The target is tRNA pseudouridine synthase A from Parvibaculum lavamentivorans: MPRYKLTIEYDGSPFVGWQAQTNGRSVQQVLEEGIKGFCGQELKIFGAGRTDAGVHALGQVAHVDFETPVAPDTLRDAVNAHMRPHPVAIVEAEEVPDSFEARFSAVKRHYMYRIVNRRAPLTLDRGQAWLVHKTLDADAMHDAAQALVGNHDFTTFRSVQCQAKSPVKTVDEISVSRYADEIEIVCRARSFLHNQVRSFVGTLKMVGDGSWTRRKVEKALAAKDRAACGPVAPPDGLYLLQVDYE

Our starting binder is a nanobody: EVQLLESGGGEVQPGGSLRLSCAASGFTFDVSYMSWYRQAPGKQREWVSVITLNGRTRYAESVKGRFTISRDNAKNTLYLQMSSLRAEDTAVYYCAKNRLGGGGREDSSVNYWGQGTLVTVKP

This is the structural model for those sequences.
Amino acid sequence: MPRYKLTIEYDGSPFVGWQAQTNGRSVQQVLEEGIKGFCGQELKIFGAGRTDAGVHALGQVAHVDFETPVAPDTLRDAVNAHMRPHPVAIVEAEEVPDSFEARFSAVKRHYMYRIVNRRAPLTLDRGQAWLVHKTLDADAMHDAAQALVGNHDFTTFRSVQCQAKSPVKTVDEISVSRYADEIEIVCRARSFLHNQVRSFVGTLKMVGDGSWTRRKVEKALAAKDRAACGPVAPPDGLYLLQVDYE
Amino acid sequence: EVQLLESGGGEVQPGGSLRLSCAASGFTFDVSYMSWYRQAPGKQREWVSVITLNGRTRYAESVKGRFTISRDNAKNTLYLQMSSLRAEDTAVYYCAKNRLGGGGREDSSVNYWGQGTLVTVKP
């Protein structure tokens, strides 16, 4: 069966997450319905990573096996037509070998988190960023983030529902940048634990507002205890930017 | 601190070519959408081109086929190769950092503007 790699963009705000569920509409469901609309068959797709309810993507990756060959551009265009008006789009489709696995072949995942740091409410950015009223020190956040870079036991920063076999991960980069009212936090690693990036951001926000120091971040990491984590940042500001396969 | 420093502007004859550069710092360049805009005297600033983090490009109809946007992530540098220049291409050209990607070329998501570099196409 020919296999296709799909690069997918979505606004996560109306969805219960990536994963198909019985309690609301998911991104996976919209994609599978679009595929059924194109080819008449109920084909399953397999994503590189689950994004929670409200989390966005510019470069989610999934694979799907068709029963017969399809031109990749036809697949993209036809499935996109069947997904309207949902805010989900296939931005690229590519035939790949059967050995390709969207989740397990991935070598790096890139996330960005957006904070809008101002007192005024969000308008055009509703559901697209985390509004934080209290002034944040982005340089302090960046400095504290360096305590979380590298190979660590990240038990403190994973959700209680995380089913990963090990809490040990290697985080390659965390960087925090500010320009005017915008703060961007970029996180890169081969893989992340459930809620890990949002837990990082929530903890770094506590540093930014002066409630925590870098030392407290270090103690939280060393505690290996979920109760030591700062609050989990809302999904509104989180974007899966890109998944690398080589 | 974010910086966008354009260079490569100057005077050129019609039909000529120029390459603009934009040196970027203070943000994570390789995961950002980057754009060129231009403003002719007495006119509103207009979008010229965008390049996504994945290297996909889009162009204003007035420049399509003549201008090429590119990026060098190792050098944190954005480029605009301009060829077949016309008098109406005379403008100050601005490098721009967008917030995350989105819809079309008119997306109001520009986070930061460079100071601009002047391109003059002489009659």

The site lies mostly on target strands, where M112, Y179, V186, Y239 and L241, together with L58 from a loop, offer nonpolar surface among the charged R114, E182, E184 and R188. The nanobody meets it with all three CDR loops. Numbering runs sequentially along each chain, without an antibody scheme.

Every structure and every verdict on binding here comes from computation, with no experiment behind it. In each round, a script makes substitutions in the best binder so far, which we call the parent.

## Round 1: D30Q, R99Y

We begin with two charged residues. Binder D30, in CDR1, forms a salt bridge with target R188; R99, in CDR3, forms one with target D125 while sitting near the positive R114. The variant is predicted to bind far more weakly. It has no reliable placement on the target, so we can only infer that losing one or both charge pairs matters.

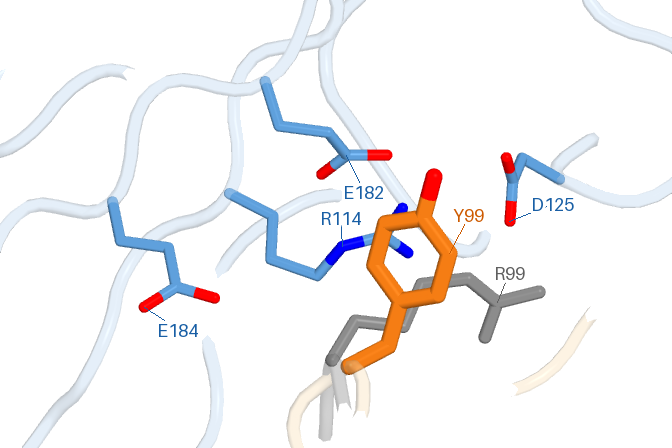
R99Y overlaid on the parent's pose, with the old side chain gray, the new one orange, and target R114, D125, E182 and E184 blue. Each close-up shows one of several predicted models, with close polar atoms joined by dashes; the text follows the consensus of the predictions, so the two can differ.

## Round 2: T28I, Y33F

In CDR1, T28 hydrogen-bonds to target S175 and touches V186, while Y33 rests against target L58. This pair underperforms in silico. I28 touches the same partners and F33 still meets L58, but isoleucine has no hydroxyl for the hydrogen bond, which may be part of the cost.

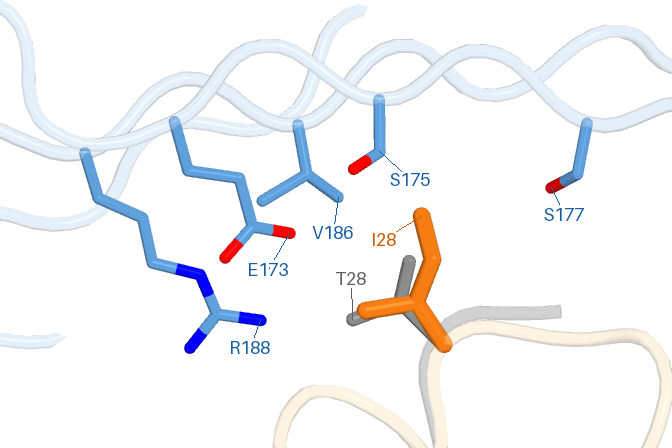
T28I beside target S175, S177 and V186.

## Round 3: Y33F, L53N

Y33F, beside target L58, now comes with a change in CDR2, where L53 lies against target L241. We get a design expected to be a weaker binder. Its position is uncertain, leaving no dependable contacts to explain why.

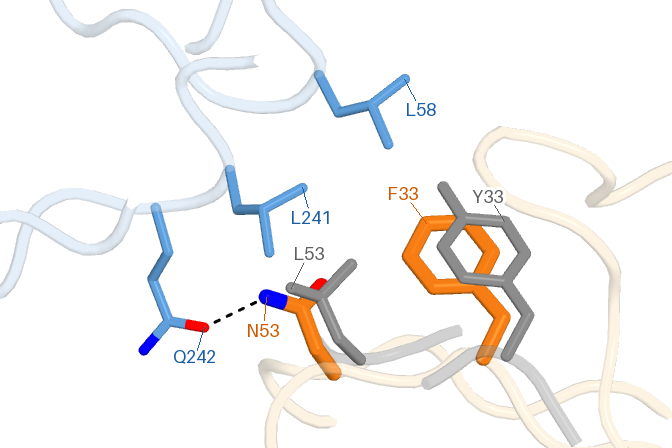
L53N and Y33F with target L58, L241 and Q242.

## Round 4: F27S, R99Q

F27, in CDR1, only grazes target S177 and Y179, and R99 pairs with target D125. Predicted binding is much worse, and no convincing arrangement emerges. Losing the arginine could be responsible, or the phenylalanine ring might support the shape of its loop.

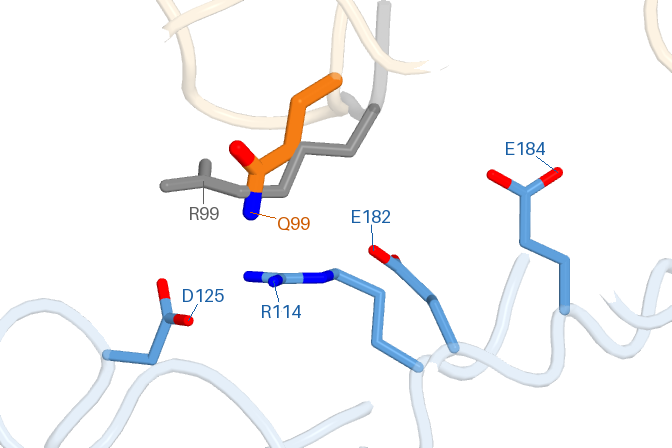
R99Q near target R114, D125, E182 and E184.

## Round 5: D30P, R99G, L100I, G101M

Both salt-bridging residues from round 1 change, along with two more in CDR3. L100 nestles among target L58, M112, R114, Y239 and L241, while G101 just brushes L58. The variant underperforms badly in silico and cannot be placed with confidence. Lost charges, altered loop flexibility or isoleucine's different branching could each contribute.

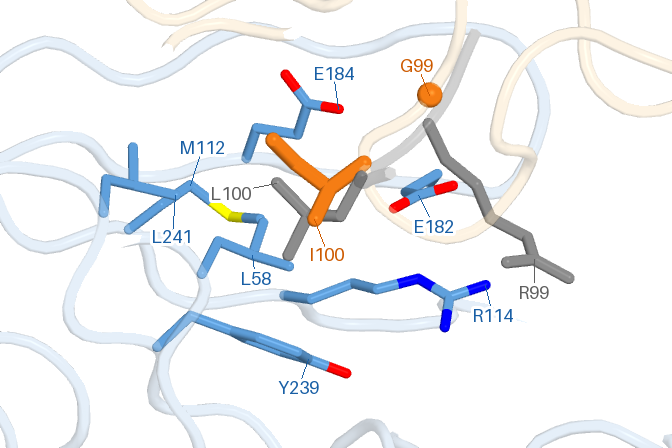
L100I and R99G with target L58, M112, R114, Y239 and L241.

## Round 6: Y33F, G101L

Still working from the starting design, we change two neighbours of target L58: Y33, which leans on it, and G101, which hardly reaches it. This design is predicted to bind far more tightly and becomes the parent. F33 keeps its contact, and L101 now covers target L58 and Y239. Adding a nonpolar side chain where glycine had none probably buries more surface, though neither substitution is tested alone.

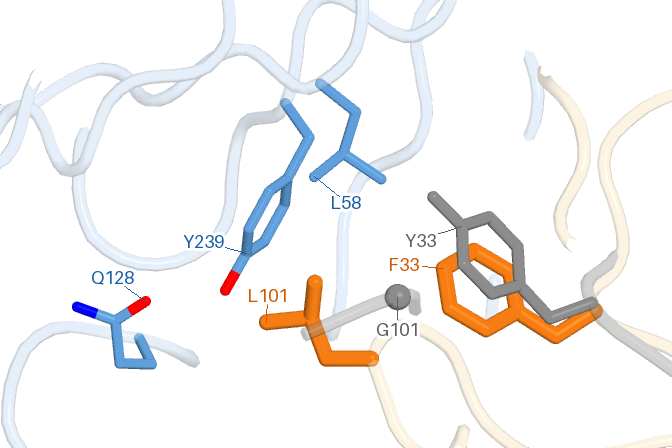
G101L and Y33F with target L58, Q128 and Y239.

## Round 7: L100F, L101D

Next come the adjacent CDR3 leucines, L100 in its cluster around target M112 and L101 against target L58 and Y239. The result is expected to be a much weaker binder. Its geometry is unresolved, but a ring may crowd position 100, and aspartate would be costly to bury against nonpolar surface.

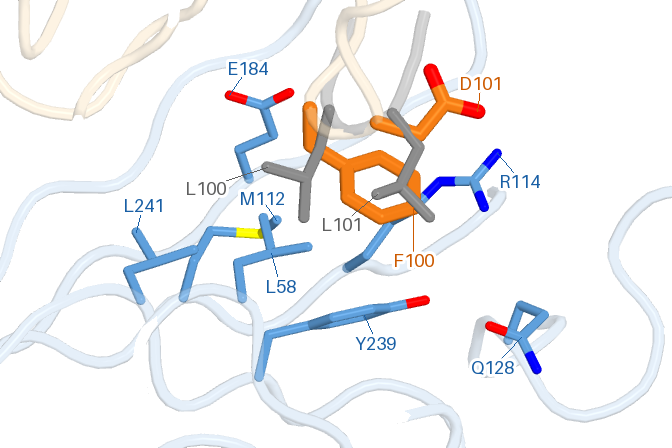
L100F and L101D among target L58, M112, R114 and Y239.

## Round 8: L53N, R105D

L53 contacts target L241, whereas R105, in CDR3, has no lasting partner on the target. The variant is predicted to bind much worse. N53 trades the L241 contact for a hydrogen bond to target Q242, and D105 stays unengaged. Elsewhere, binder T28 regains a hydrogen bond to target S175, and binder R56 loses one to the backbone of target V91. In this setting, the new polar contacts may not repay what is lost.

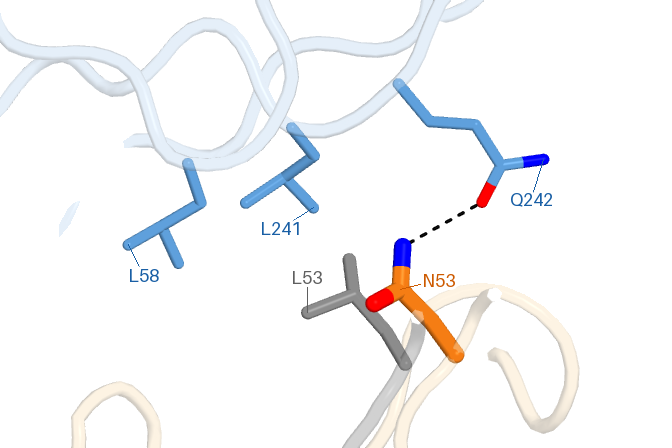
L53N beside target L58, L241 and Q242.

## Round 9: G26L, L101F

G26, in CDR1, skims target S177, and L101 lies against target L58 and Y239. Together, the substitutions underperform in silico. L26 finds no steady partner, while F101 keeps both of leucine's. On target Y179, binder Y112 takes over from framework residue V2. These contacts do not clearly explain the decline.

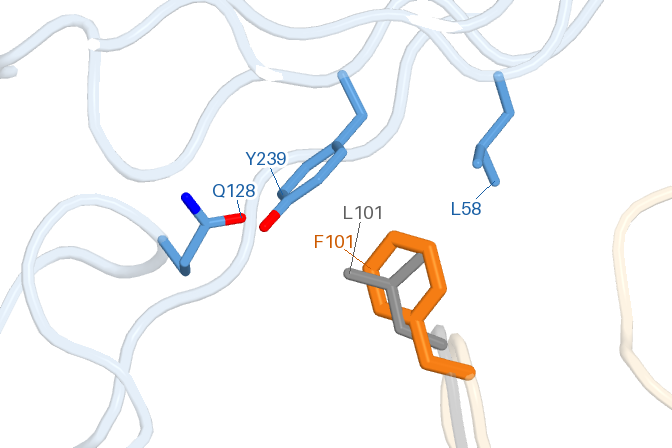
L101F with target L58, Q128 and Y239.

## Round 10: F27I, T28M, R56V, L101I

Here all three loops change. F27 brushes target Y179, T28 touches target V186, R56 lies against target V91 and hydrogen-bonds to its backbone, and L101 meets target L58 and Y239. The design is predicted to bind far more weakly, with no trustworthy docked arrangement. Valine cannot reproduce arginine's reach or side-chain hydrogen bonding, but any of the four could be involved.

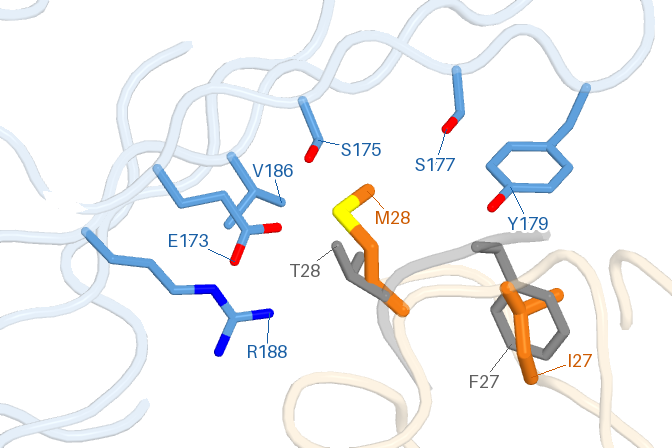
T28M and F27I near target S175, S177, Y179 and V186.

## Round 11: D30Q, R99Q

In this parent, D30 still pairs with target R188, while R99 sits near target R114 without its earlier salt bridge. With glutamine at both positions, expected binding is much weaker, and the binder's placement is unclear. Any relief of repulsion from R114 seems outweighed, perhaps by losing the charge pair with R188.

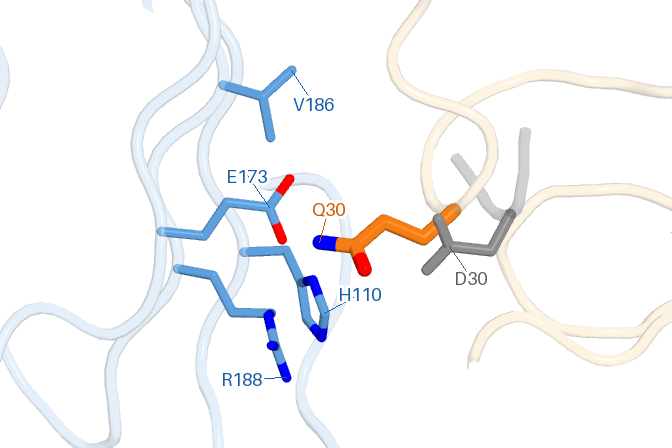
D30Q with target H110, V186 and R188.

## Round 12: T28P, N111H

T28 touches target V186; N111, in CDR3, rests on target Y179 and hydrogen-bonds to E184. This variant outperforms the parent in silico, so both substitutions carry forward. P28 retains V186. H111 lies against target Y179 and E184 and hydrogen-bonds to both E182 and E184, although binder V2 leaves Y179. Histidine's polar ring plausibly suits this aromatic, acidic patch, and proline may steady CDR1; we cannot separate their effects.

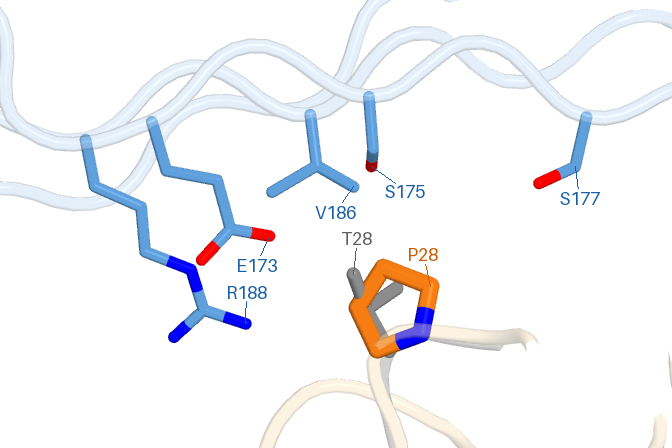
T28P beside target S175, S177 and V186.

## Round 13: L53N, E106D

L53, still against target L241, now changes alongside E106, a CDR3 residue with no stable target contact. The pair underperforms by a wide margin in silico. N53 again hydrogen-bonds to target Q242, and D106 engages nothing steadily. As in round 8, that bond alone appears a poor exchange for leucine's packing.

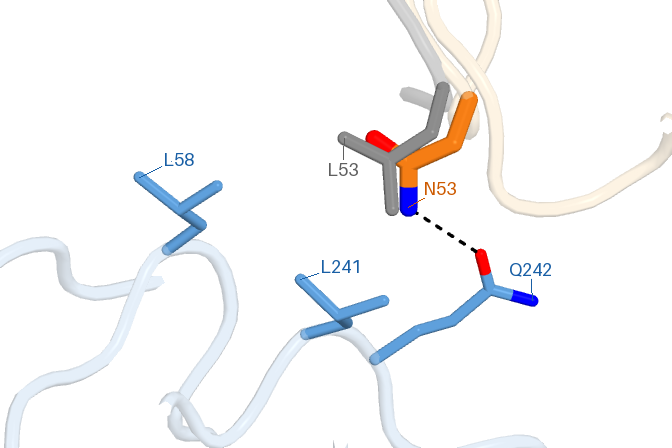
L53N with target L58, L241 and Q242.

## Round 14: G26S, R56Y, L100D, L101S

G26 lightly touches target S177, R56 meets target V91, L100 fills its cluster around target M112, and L101 contacts target L58. We get a design predicted to bind far worse, with no well-defined complex. Making both leucines polar likely strips away important hydrophobic burial, even with target R114 nearby to pair with an aspartate, though the other substitutions may contribute.

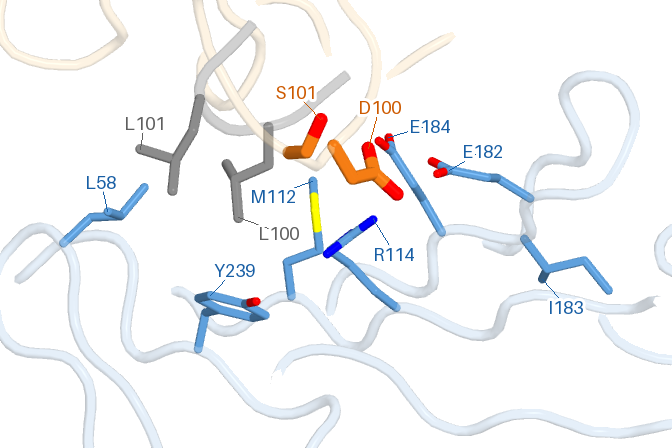
L100D and L101S overlaid on the parent's pose, with target L58, M112, R114 and Y239.

## Round 15: L53N, N54L, G55D, R105P

Three consecutive CDR2 residues change, plus one in CDR3. L53 contacts target L241, N54 grazes target L58 and Q242, and neither G55 nor R105 has a steady target partner. The combination is predicted to bind more tightly, and all four substitutions enter the parent.

N53 now hydrogen-bonds to the backbone of target L241 as well as to Q242, and L54 presses against Q242. D55 and P105 make no lasting contact. Notice that L53N appeared in three losing variants. Its new neighbours may position it for the backbone bond, which suggests that a substitution's value depends on the loop around it.

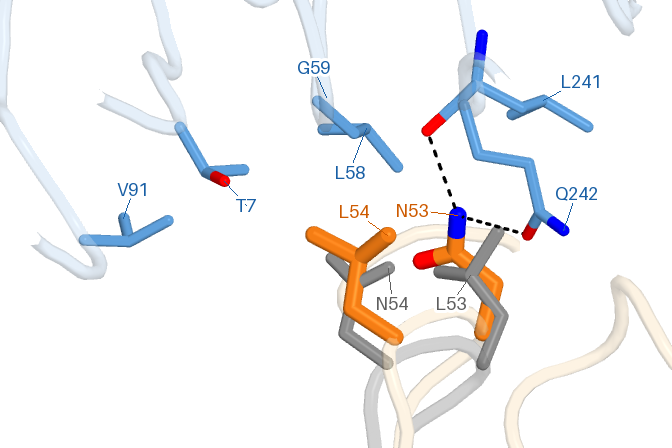
N54L and L53N with target L58, L241 and Q242.

## Round 16: V31L, F33Y

In CDR1, V31 sits among target H110, V186, R188 and L241, and F33 lies against target L58. This variant is expected to be a weaker binder. L31 keeps valine's partners and adds target Q242, while Y33 scarcely reaches L58. The larger leucine may shift the loop, or the restored hydroxyl may suit this nonpolar spot less well.

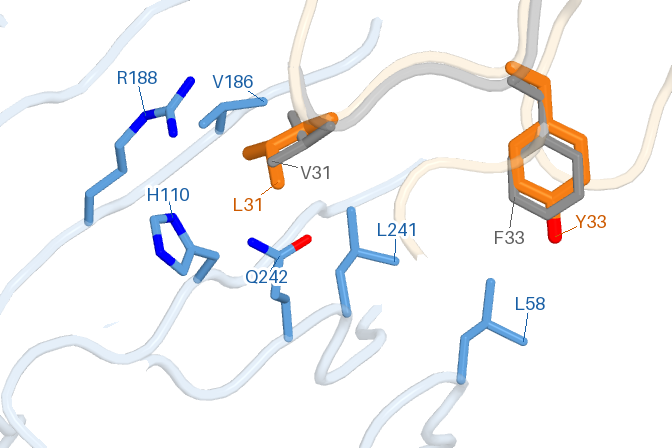
V31L and F33Y with target L58, H110, V186, R188 and L241.

## Round 17: V31L, L54F, K97I, L100V

V31 and L100 occupy their clusters, which share target L241, and L54 meets target Q242. K97, in CDR3, lies along target Y179 and forms a salt bridge with E184. Predicted binding is far weaker.

L31 adds target Q242, and F54 adds target T7 and G59. But I97 loses the salt bridge and most of its Y179 contact, and V100 no longer reaches target Y239 or L241. Binder F33 also leaves L58, and N53 loses its backbone bond. Binder R99 gains a salt bridge to target E182, while H111 swaps its hydrogen bond from E182 to E184. The gains apparently cannot offset a loosened centre.

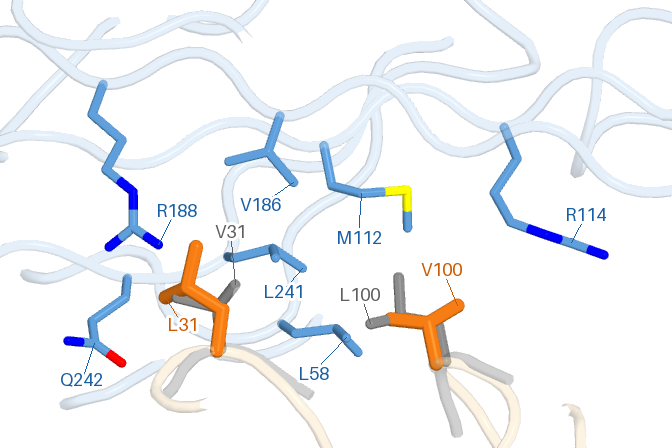
V31L and L100V with target L58, M112, V186 and L241.

## What the predictions favor

The best design overall comes from round 15 and is predicted to bind far better than the start, with a confidently modelled interface. It carries T28P, Y33F, L53N, N54L, G55D, G101L, R105P and N111H.

Here is its sequence: EVQLLESGGGEVQPGGSLRLSCAASGFPFDVSFMSWYRQAPGKQREWVSVITNLDRTRYAESVKGRFTISRDNAKNTLYLQMSSLRAEDTAVYYCAKNRLLGGGPEDSSVHYWGQGTLVTVKP

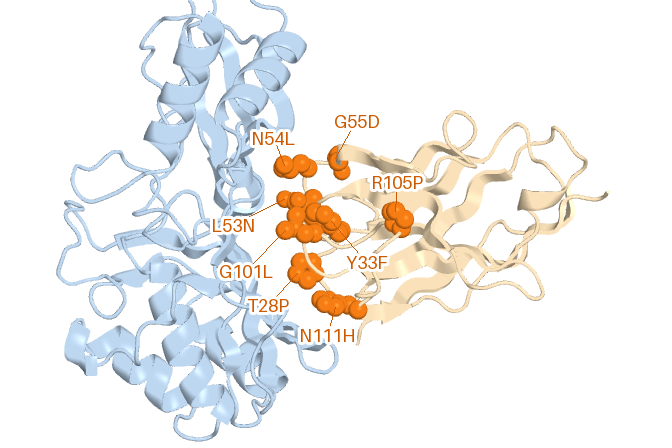
The final complex, with the target pale blue, the binder pale orange, and side chains that differ from the start as orange spheres.

So what does this target want? Substitutions always came in groups, so these preferences are inferences. The predictions favor a nonpolar centre: binder L100 among target L58, M112, Y239 and L241, with L101 and F33 on L58, and compact V31 and P28 against target V186.

Around that centre, they favor matched polar groups: binder D30 opposite target R188, K97 opposite target E184, and H111 beside target Y179, E182 and E184. Binder R56 stays against target V91. Asparagine at binder position 53 is favored only in the company of L54, D55 and P105; otherwise, designs with leucine there fare better.

They disfavor making binder positions 100 and 101 polar or charged, reshaping either leucine, enlarging V31, and removing the salt bridges at D30 and K97. Every variant replacing R99 also underperforms in silico, so its nearness to target R114 is not reason enough to remove it.